Side chain by side chain: a minibinder for a FeoA-like protein

The target was a bacterial ferrous iron transporter FeoA-like domain-containing protein.

Target sequence: MMRSIPLAMAEVGEKISIQFVAGGRGLQQRLVSMGLNVGSEIEVIGKGAFGPVLITTGDTRLAIGAGMAEKIMVSPLNP

Starting binder sequence: SKKEIEDLAKLPKLAVFALKHLKKKGKKDLKTKVGGYSIILDAKLGVPIKREKNPKERKSPEEVFKEVIKIIN

Predicted starting complex, target first:
């Protein structure tokens, strides 16, 4: 069984997909409004230790705060 | 680009401060577009920021923050 990790733990350059959002329907709806949903394939393009996570979904770039990044659960697209 | 990533990285820190200000004003959330960014301030859900692809004008993170504070006030 594949285990997901929080987006906050993903490394720069890592290609991942969103597995689920632990913050409930409201957080999920907010992310959908910004172009992120379950199954979205994203790449981490920047982060600092315990800071924001910067991601891209191709032509969309987002900054996700540390708190929200802990609630977005992701898994690697490739080994 | 490097500058694009640096600017985008600054905004979440400023947005956390703006969220605290929003709470002090008794407001639950704010969704706004400012200076080429789509910003959500949500006390429960956090502060995601999307960089708009083709903005009319792109402002610095500091200018964006000042405008967000004005909107809250």
């Amino acid at each position: 069984m594949m285990r997901s990790i929080p987006l906050a733990m993903a490394e720069v350059g890592e290609k991942i997909s969103i597995q689920f959002v632990a913050g409930g329907r409201g957080l999920q709806q907010r992310l959908v409004s910004m172009g992120l949903n379950v199954g979205s394939e994203i790449e981490v393009i920047g982060k600092g230790a315990f800071g924001p996570v910067l991601i891209t979904t191709g032509d969309t770039r987002l900054a996700i705060g540390a708190g929200m990044a802990e609630k977005i659960m992701v898994s690697p697209l490739n080994p | 680009s490097k500058k694009e990533i640096e600017d985008l990285a600054k905004l979440p820190k400023l947005a956390v401060f703006a969220l605290k200000h929003l709470k002090k004003k008794g407001k639950k959330d704010l969704k706004t577009k400012v200076g080429g960014y789509s910003i959500i301030l949500d006390a429960k859900l956090g502060v995601p920021i999307k960089r708009e692809k083709n903005p009319k004008e792109r402002k610095s993170p500091e200018e964006v923050f000042k405008e967000v504070i004005k909107i809250i006030n």

All structures and binding effects described here are computed estimates, and it would take experiments to confirm them.

The first mutant carried K53->P, in a binder loop where the lysine formed a salt bridge with the target's D59. Predicted binding was about the same, and the starting design was retained. Proline only grazed D59, which suggested that the salt bridge was dispensable, or that a stiffer loop made up for its loss.

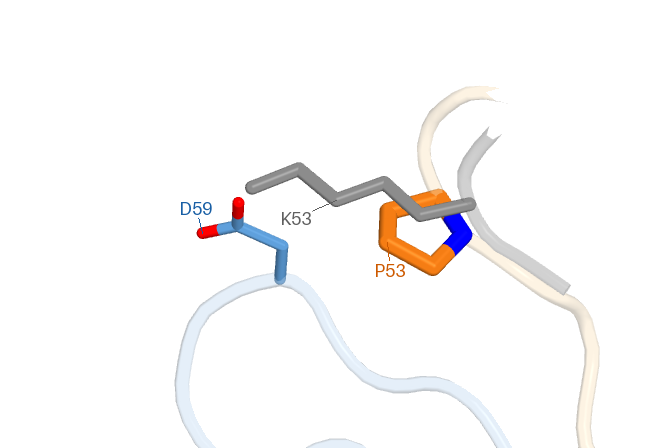
K53->P beside target D59, with the old side chain in gray, the new one in orange and the target in blue. In every panel, a dashed line is a polar contact in that particular model; only those that persist from model to model count as bonds in the text.

The next mutant paired A9->M in the binder's first helix with R51->K in its third strand. A9 lightly brushed target P52 and L54, while R51 lay against target R61, their backbones joined by a hydrogen bond. The result was a large predicted loss, and the binder could not be placed reliably. Methionine may have crowded the helix, or lysine may have supported the strand less well.

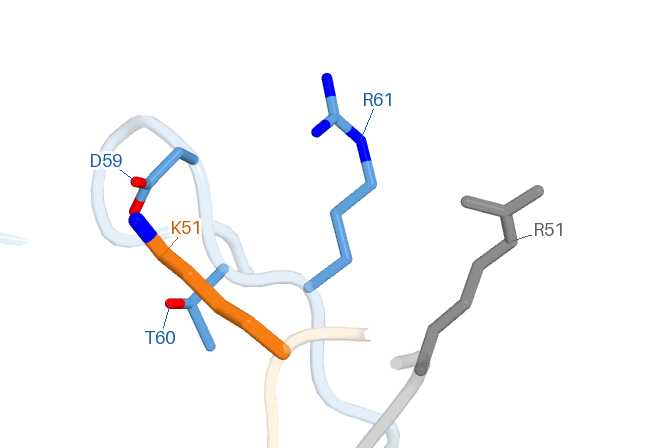
R51->K laid onto the earlier design's pose, near target D59, T60 and R61.

K50->Y changed a third-strand lysine that rested against target T60 and L62. This mutant was predicted to bind worse. Its position on the target was uncertain, but a broad, rigid ring plausibly fitted less easily than the slender, flexible lysine.

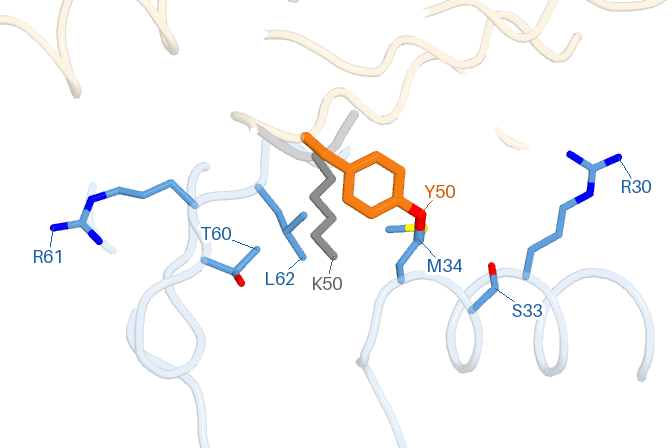
K50->Y with target residues including M34, T60 and L62.

In the first helix, L8->Y replaced a leucine nestled among target L54, R61, L62 and A63. The substitution was expected to reduce affinity sharply. No dependable model of the complex emerged, though tyrosine may have been too large for the space between the helix and the target's strands.

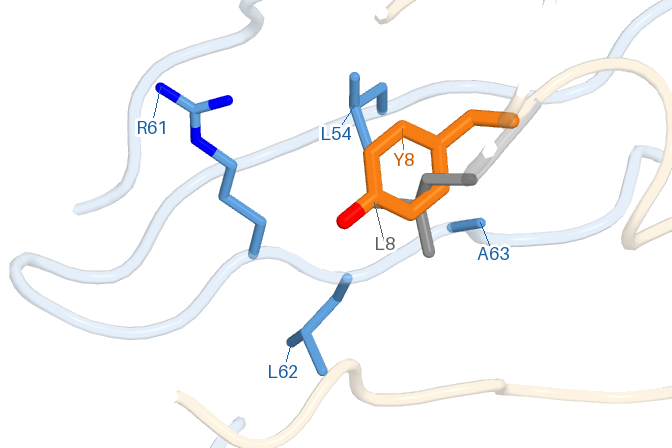
L8->Y among target L54, R61, L62 and A63.

I40->M altered the binder's second strand, where isoleucine touched target R30 and M34. Predicted affinity was essentially unchanged, and the substitution was not kept. Methionine reached the same residues, although binder L45 lost touch with target G26, and binder P48 with target M34. Either hydrophobic side chain seemed able to cover this patch.

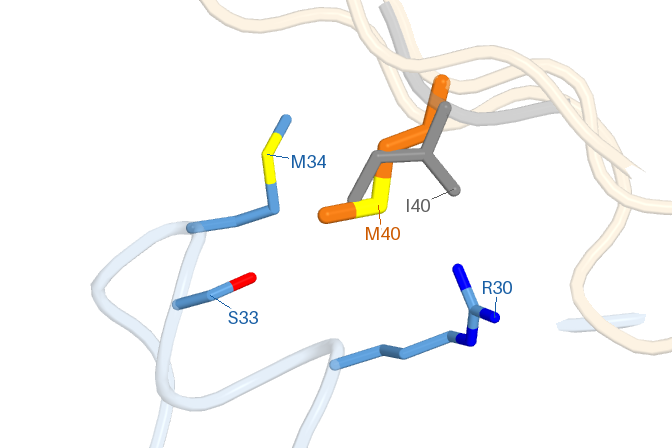
I40->M next to target R30, S33 and M34.

Another mutant combined L8->Q with D42->Y, changing the leucine that sat on target L54 and R61 through A63, and a second-strand aspartate that formed a salt bridge with target R30. It was predicted to bind far worse, with no clear bound arrangement. Both a polar amide on a greasy patch and the removal of a charge pair could have hurt, but their effects could not be separated.

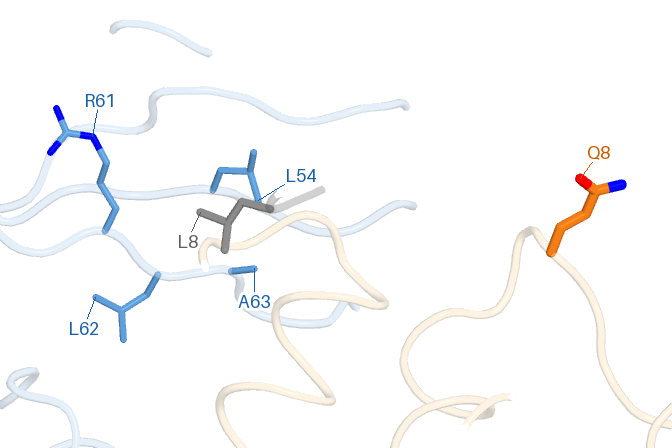
L8->Q superimposed on the earlier design's pose, with target L54, R61, L62 and A63.

K53->G returned to the loop lysine paired with target D59. A large predicted loss followed, and the binding geometry became uncertain. Proline had given up the same salt bridge at no apparent cost, so flexibility was the likelier cause: glycine frees the backbone, whereas proline restrains it.

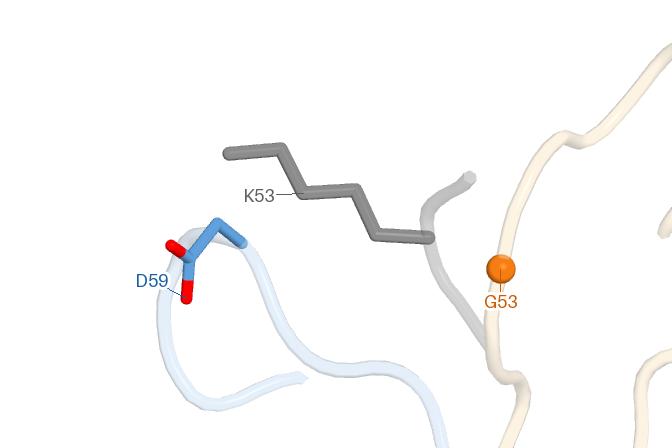
K53->G laid onto the earlier design's pose, opposite target D59.

In the third strand, P48->E replaced a proline in contact with target M34 and M68. This was expected to reduce affinity greatly. The complex was too uncertain to read contacts from, but a carboxylate near these methionines would probably have shed water with little in return.

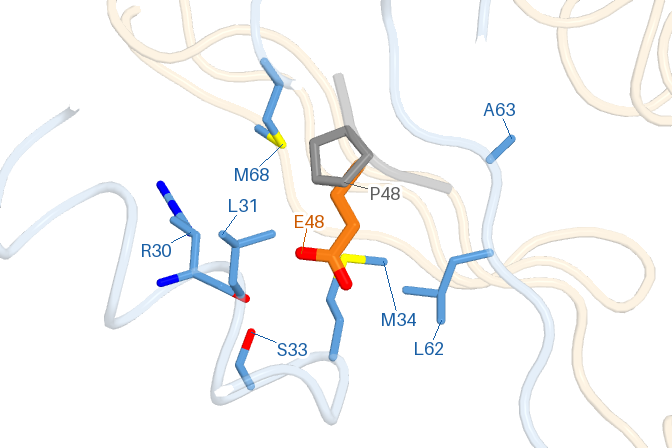
P48->E overlaid on the earlier design's pose, near target R30, L31, M34 and M68.

P12->H exchanged a first-helix proline that touched target P52 and A63. The mutant was predicted to bind better and became the best design so far. Histidine kept those contacts, and binder I5 now reached target I45. Proline lacks the backbone NH used in helical hydrogen bonds, so replacing it may have let the helix settle more comfortably.

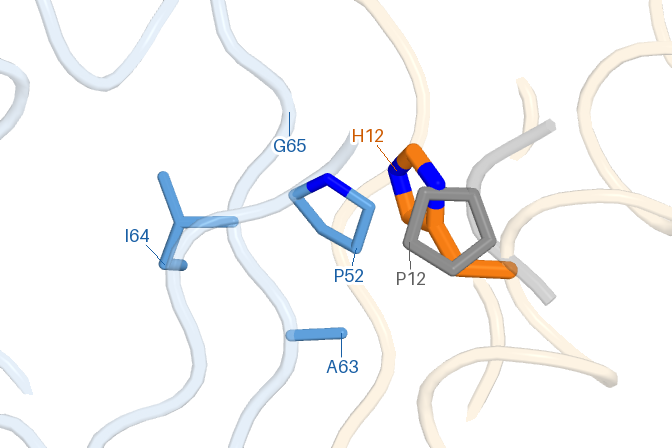
P12->H beside target P52, A63, I64 and G65.

With H12 in place, K50->Y was tried again at the lysine lying on target T60 and L62. The predicted loss was large. Tyrosine touched target M34 and L62 and hydrogen-bonded to the M34 backbone, and binder L45 reached target M68. However, binder D29 lost its salt bridge to target R30, and binder I40 came away from R30 and M34. The ring apparently made its own contacts at its neighbors' expense.

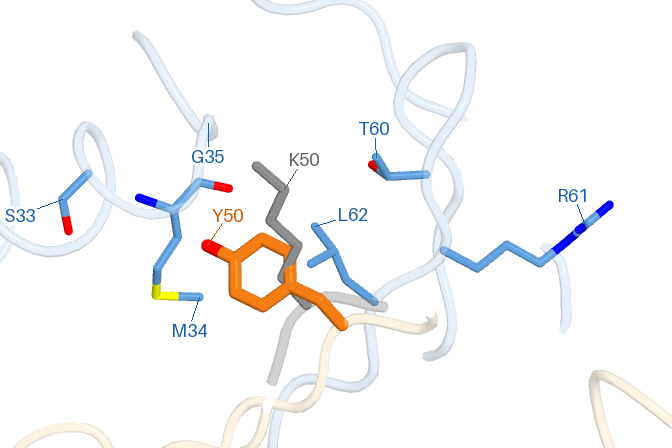
K50->Y with target S33, M34, G35, T60 and L62.

The following mutant joined I40->T to K50->Y, changing the isoleucine on target R30 and M34 along with the lysine on target T60 and L62. It was predicted to bind far worse than the best design so far and had no trustworthy placement. Tyrosine alone had already been very costly, so threonine's own effect remained unknown.

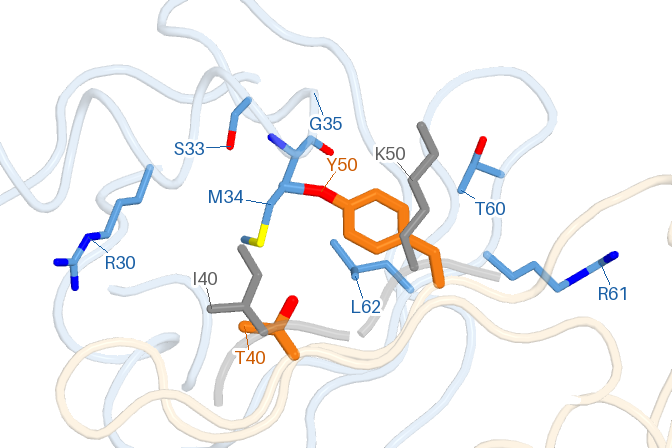
K50->Y and I40->T near target R30, M34, T60 and L62.

P48->L revisited the strand proline that touched target M34 and M68. It brought a large predicted gain and was carried forward with H12. Leucine extended among target R30, L31, M34, I64 and M68, where helices meet a strand. Binder V47 gained a backbone hydrogen bond with target G65, and binder S38 met M34, although binder I5 left target L54 and binder L45 left R30. Leucine probably both filled a hydrophobic pocket and allowed more regular strand pairing than proline had.

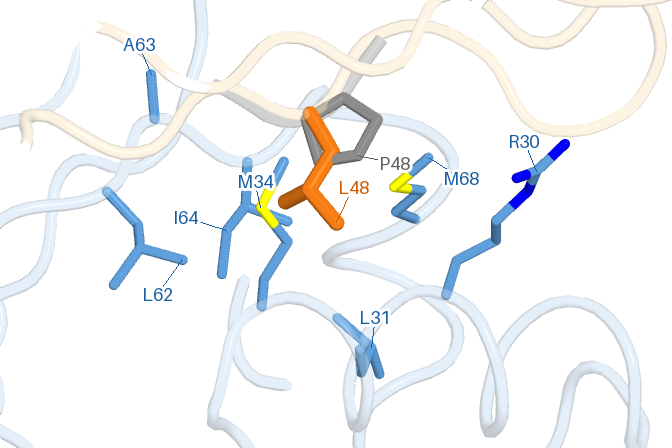
P48->L surrounded by target R30, L31, M34, I64 and M68.

Nearby on the same strand, L45->E replaced a leucine that leaned on target L27. Predicted binding stayed level, so leucine remained. Glutamate still touched L27, reached target M68 and formed a salt bridge with target K71. The new charge pair may only have repaid the cost of drawing glutamate partly out of water.

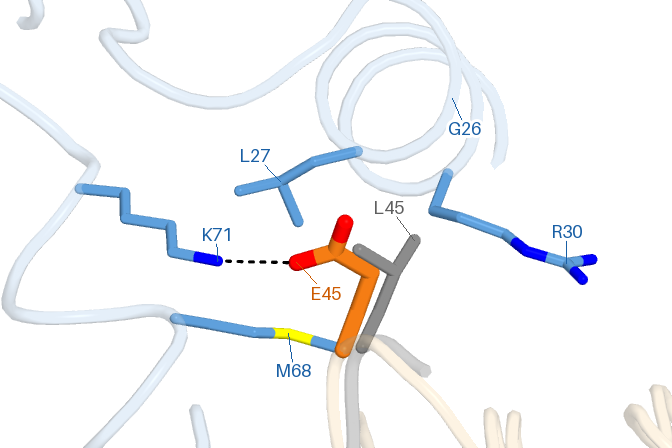
L45->E with target L27, R30, M68 and K71.

D29->Q changed a first-strand aspartate that made a salt bridge with target R30. This mutant was predicted to bind worse. Glutamine still hydrogen-bonded to R30, which suggested that the negative charge itself mattered opposite this arginine.

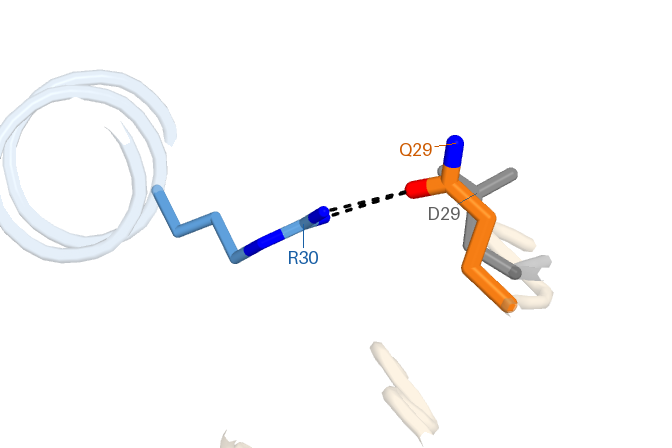
D29->Q facing target R30.

L48->E put glutamate in place of the leucine lodged among target R30, L31, M34, I64 and M68. The substitution was expected to reduce affinity. Glutamate formed a salt bridge with R30 and a hydrogen bond to the target's G65 backbone, but did not touch L31. Meanwhile, binder D29 lost its own bridge to R30, and binder S38 lost M34. The acid seemed to compete for an arginine that already had a partner, while suiting the greasy pocket less well.

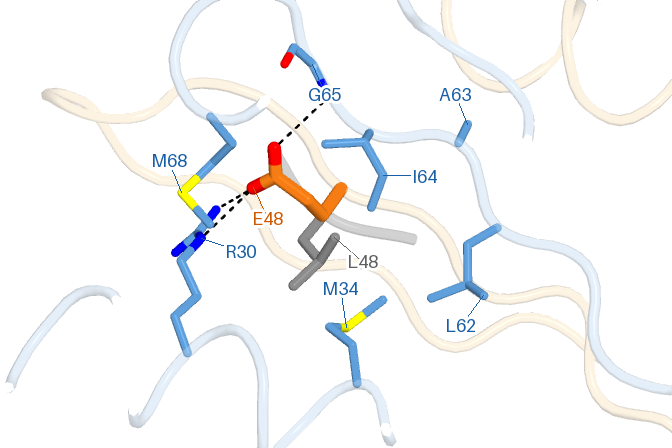
L48->E among target R30, M34, I64, G65 and M68.

L8->W and I49->V came together. The helix leucine sat on target L54 and R61 through A63, and the third-strand isoleucine shared a backbone hydrogen bond with A63. The pair produced a large predicted loss. Valine preserved that bond, and tryptophan added target I45 to the leucine's contacts, but binder K50 parted from target L62 and binder K53 from target D59. The bulky ring may have shifted the end of the strand, though valine could also have contributed.

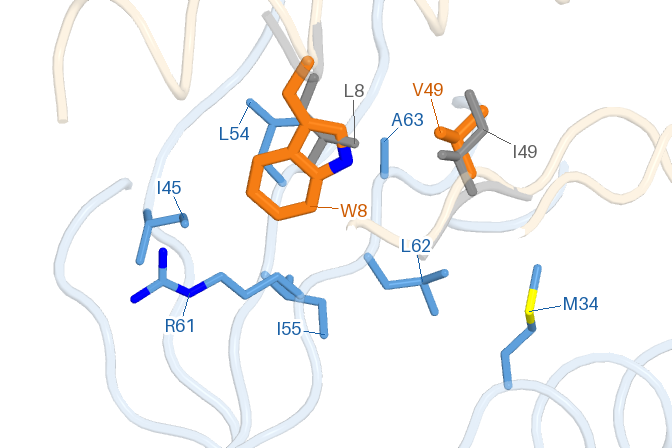
L8->W and I49->V with target I45, L54, R61, L62 and A63.

L8->R changed only that leucine, on the same patch of target L54, R61, L62 and A63. The mutant was predicted to bind far worse. Arginine touched L54 and R61 and hydrogen-bonded to the R61 backbone, but gave up L62 and A63. Binder I5 and H12 also lost contact with target I45 and A63, respectively. As with the other replacements here, the likely problem was a poor match to a site suited to a compact, nonpolar side chain.

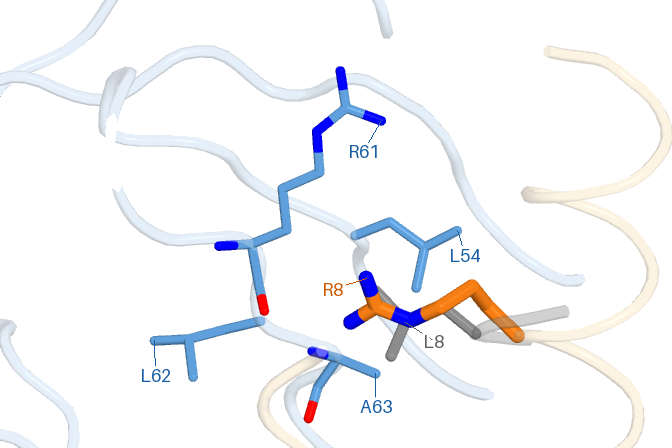
L8->R against target L54, R61, L62 and A63.

I5->V shortened a first-helix residue touching target I45, and in the same mutant L48->F enlarged the residue held among target R30, L31, M34, I64 and M68. Together they were expected to reduce affinity greatly. Valine kept its contact, while phenylalanine reached target L27 and lost I64. The ring may have been the wrong shape for the pocket, but neither substitution was tested alone.

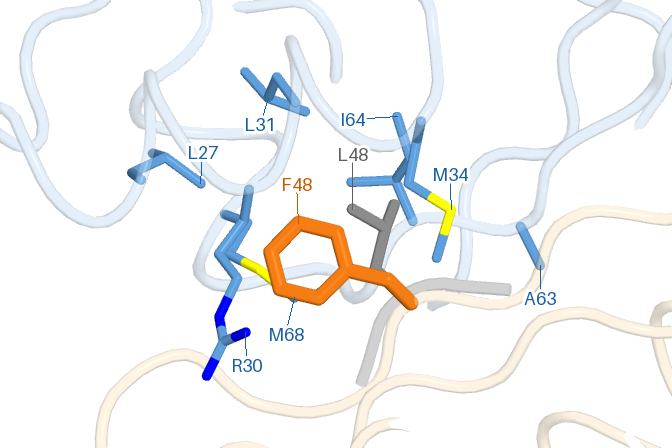
L48->F near target L27, R30, L31, M34, I64 and M68.

H12->F was combined with K53->P. In the best design so far, the helix histidine touched target P52 and A63, and the loop lysine rested against target D59. The mutant was predicted to bind better, and both substitutions were kept. Phenylalanine added target G65 to the histidine's contacts, and proline lay against target D59 and T60. Proline's earlier neutral result hinted that the more hydrophobic ring was responsible, but that test had used a different background, so the credit stayed with the pair.

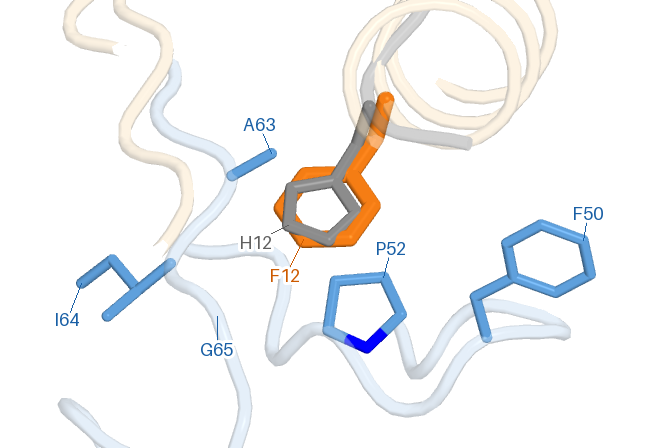
H12->F beside target F50, P52, A63 and G65.

That mutant was the best design overall. It differed from the start by P12->F, P48->L and K53->P, and it was predicted to bind far better, with a confidently modelled interface.

Final binder sequence: SKKEIEDLAKLFKLAVFALKHLKKKGKKDLKTKVGGYSIILDAKLGVLIKREPNPKERKSPEEVFKEVIKIIN

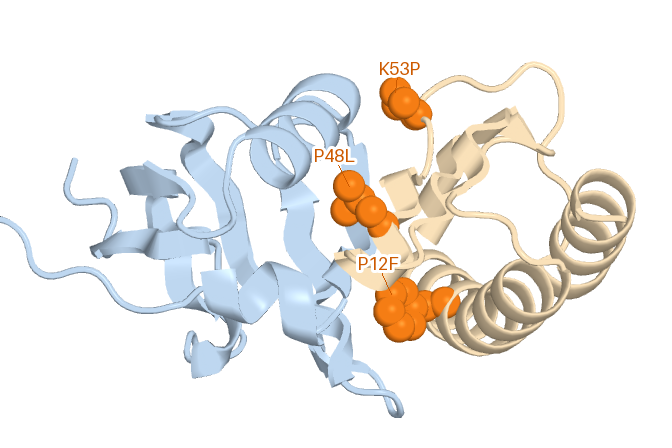
The whole final complex, with the target in pale blue, the binder in pale orange and the side chains that differ from the start as orange spheres.

Against this target, the predictions favored a binder strand that paired with the target's own, using backbone hydrogen bonds from binder V47, I49 and R51 to target G65, A63 and R61. They favored leucine at binder position 48, in the pocket by target M34, I64 and M68, and leucine at position 8, against target L54 and R61 through A63. At binder position 12, histidine was preferred to proline, and the best design laid phenylalanine over target P52, A63 and G65.

Around that core, the favored design faced target R30 with the acidic D29 and D42, though only D29 was tested alone. Binder position 40 accepted isoleucine or methionine, position 45 leucine or glutamate, and position 53 lysine or proline, while position 50 did better with lysine than with tyrosine. The predictions argued against aromatic or polar residues at binder position 8, proline or glutamate at 48 (and possibly phenylalanine), and glycine at 53. They also gave little reason to add a hydrogen bond or salt bridge if doing so displaced contacts already in place.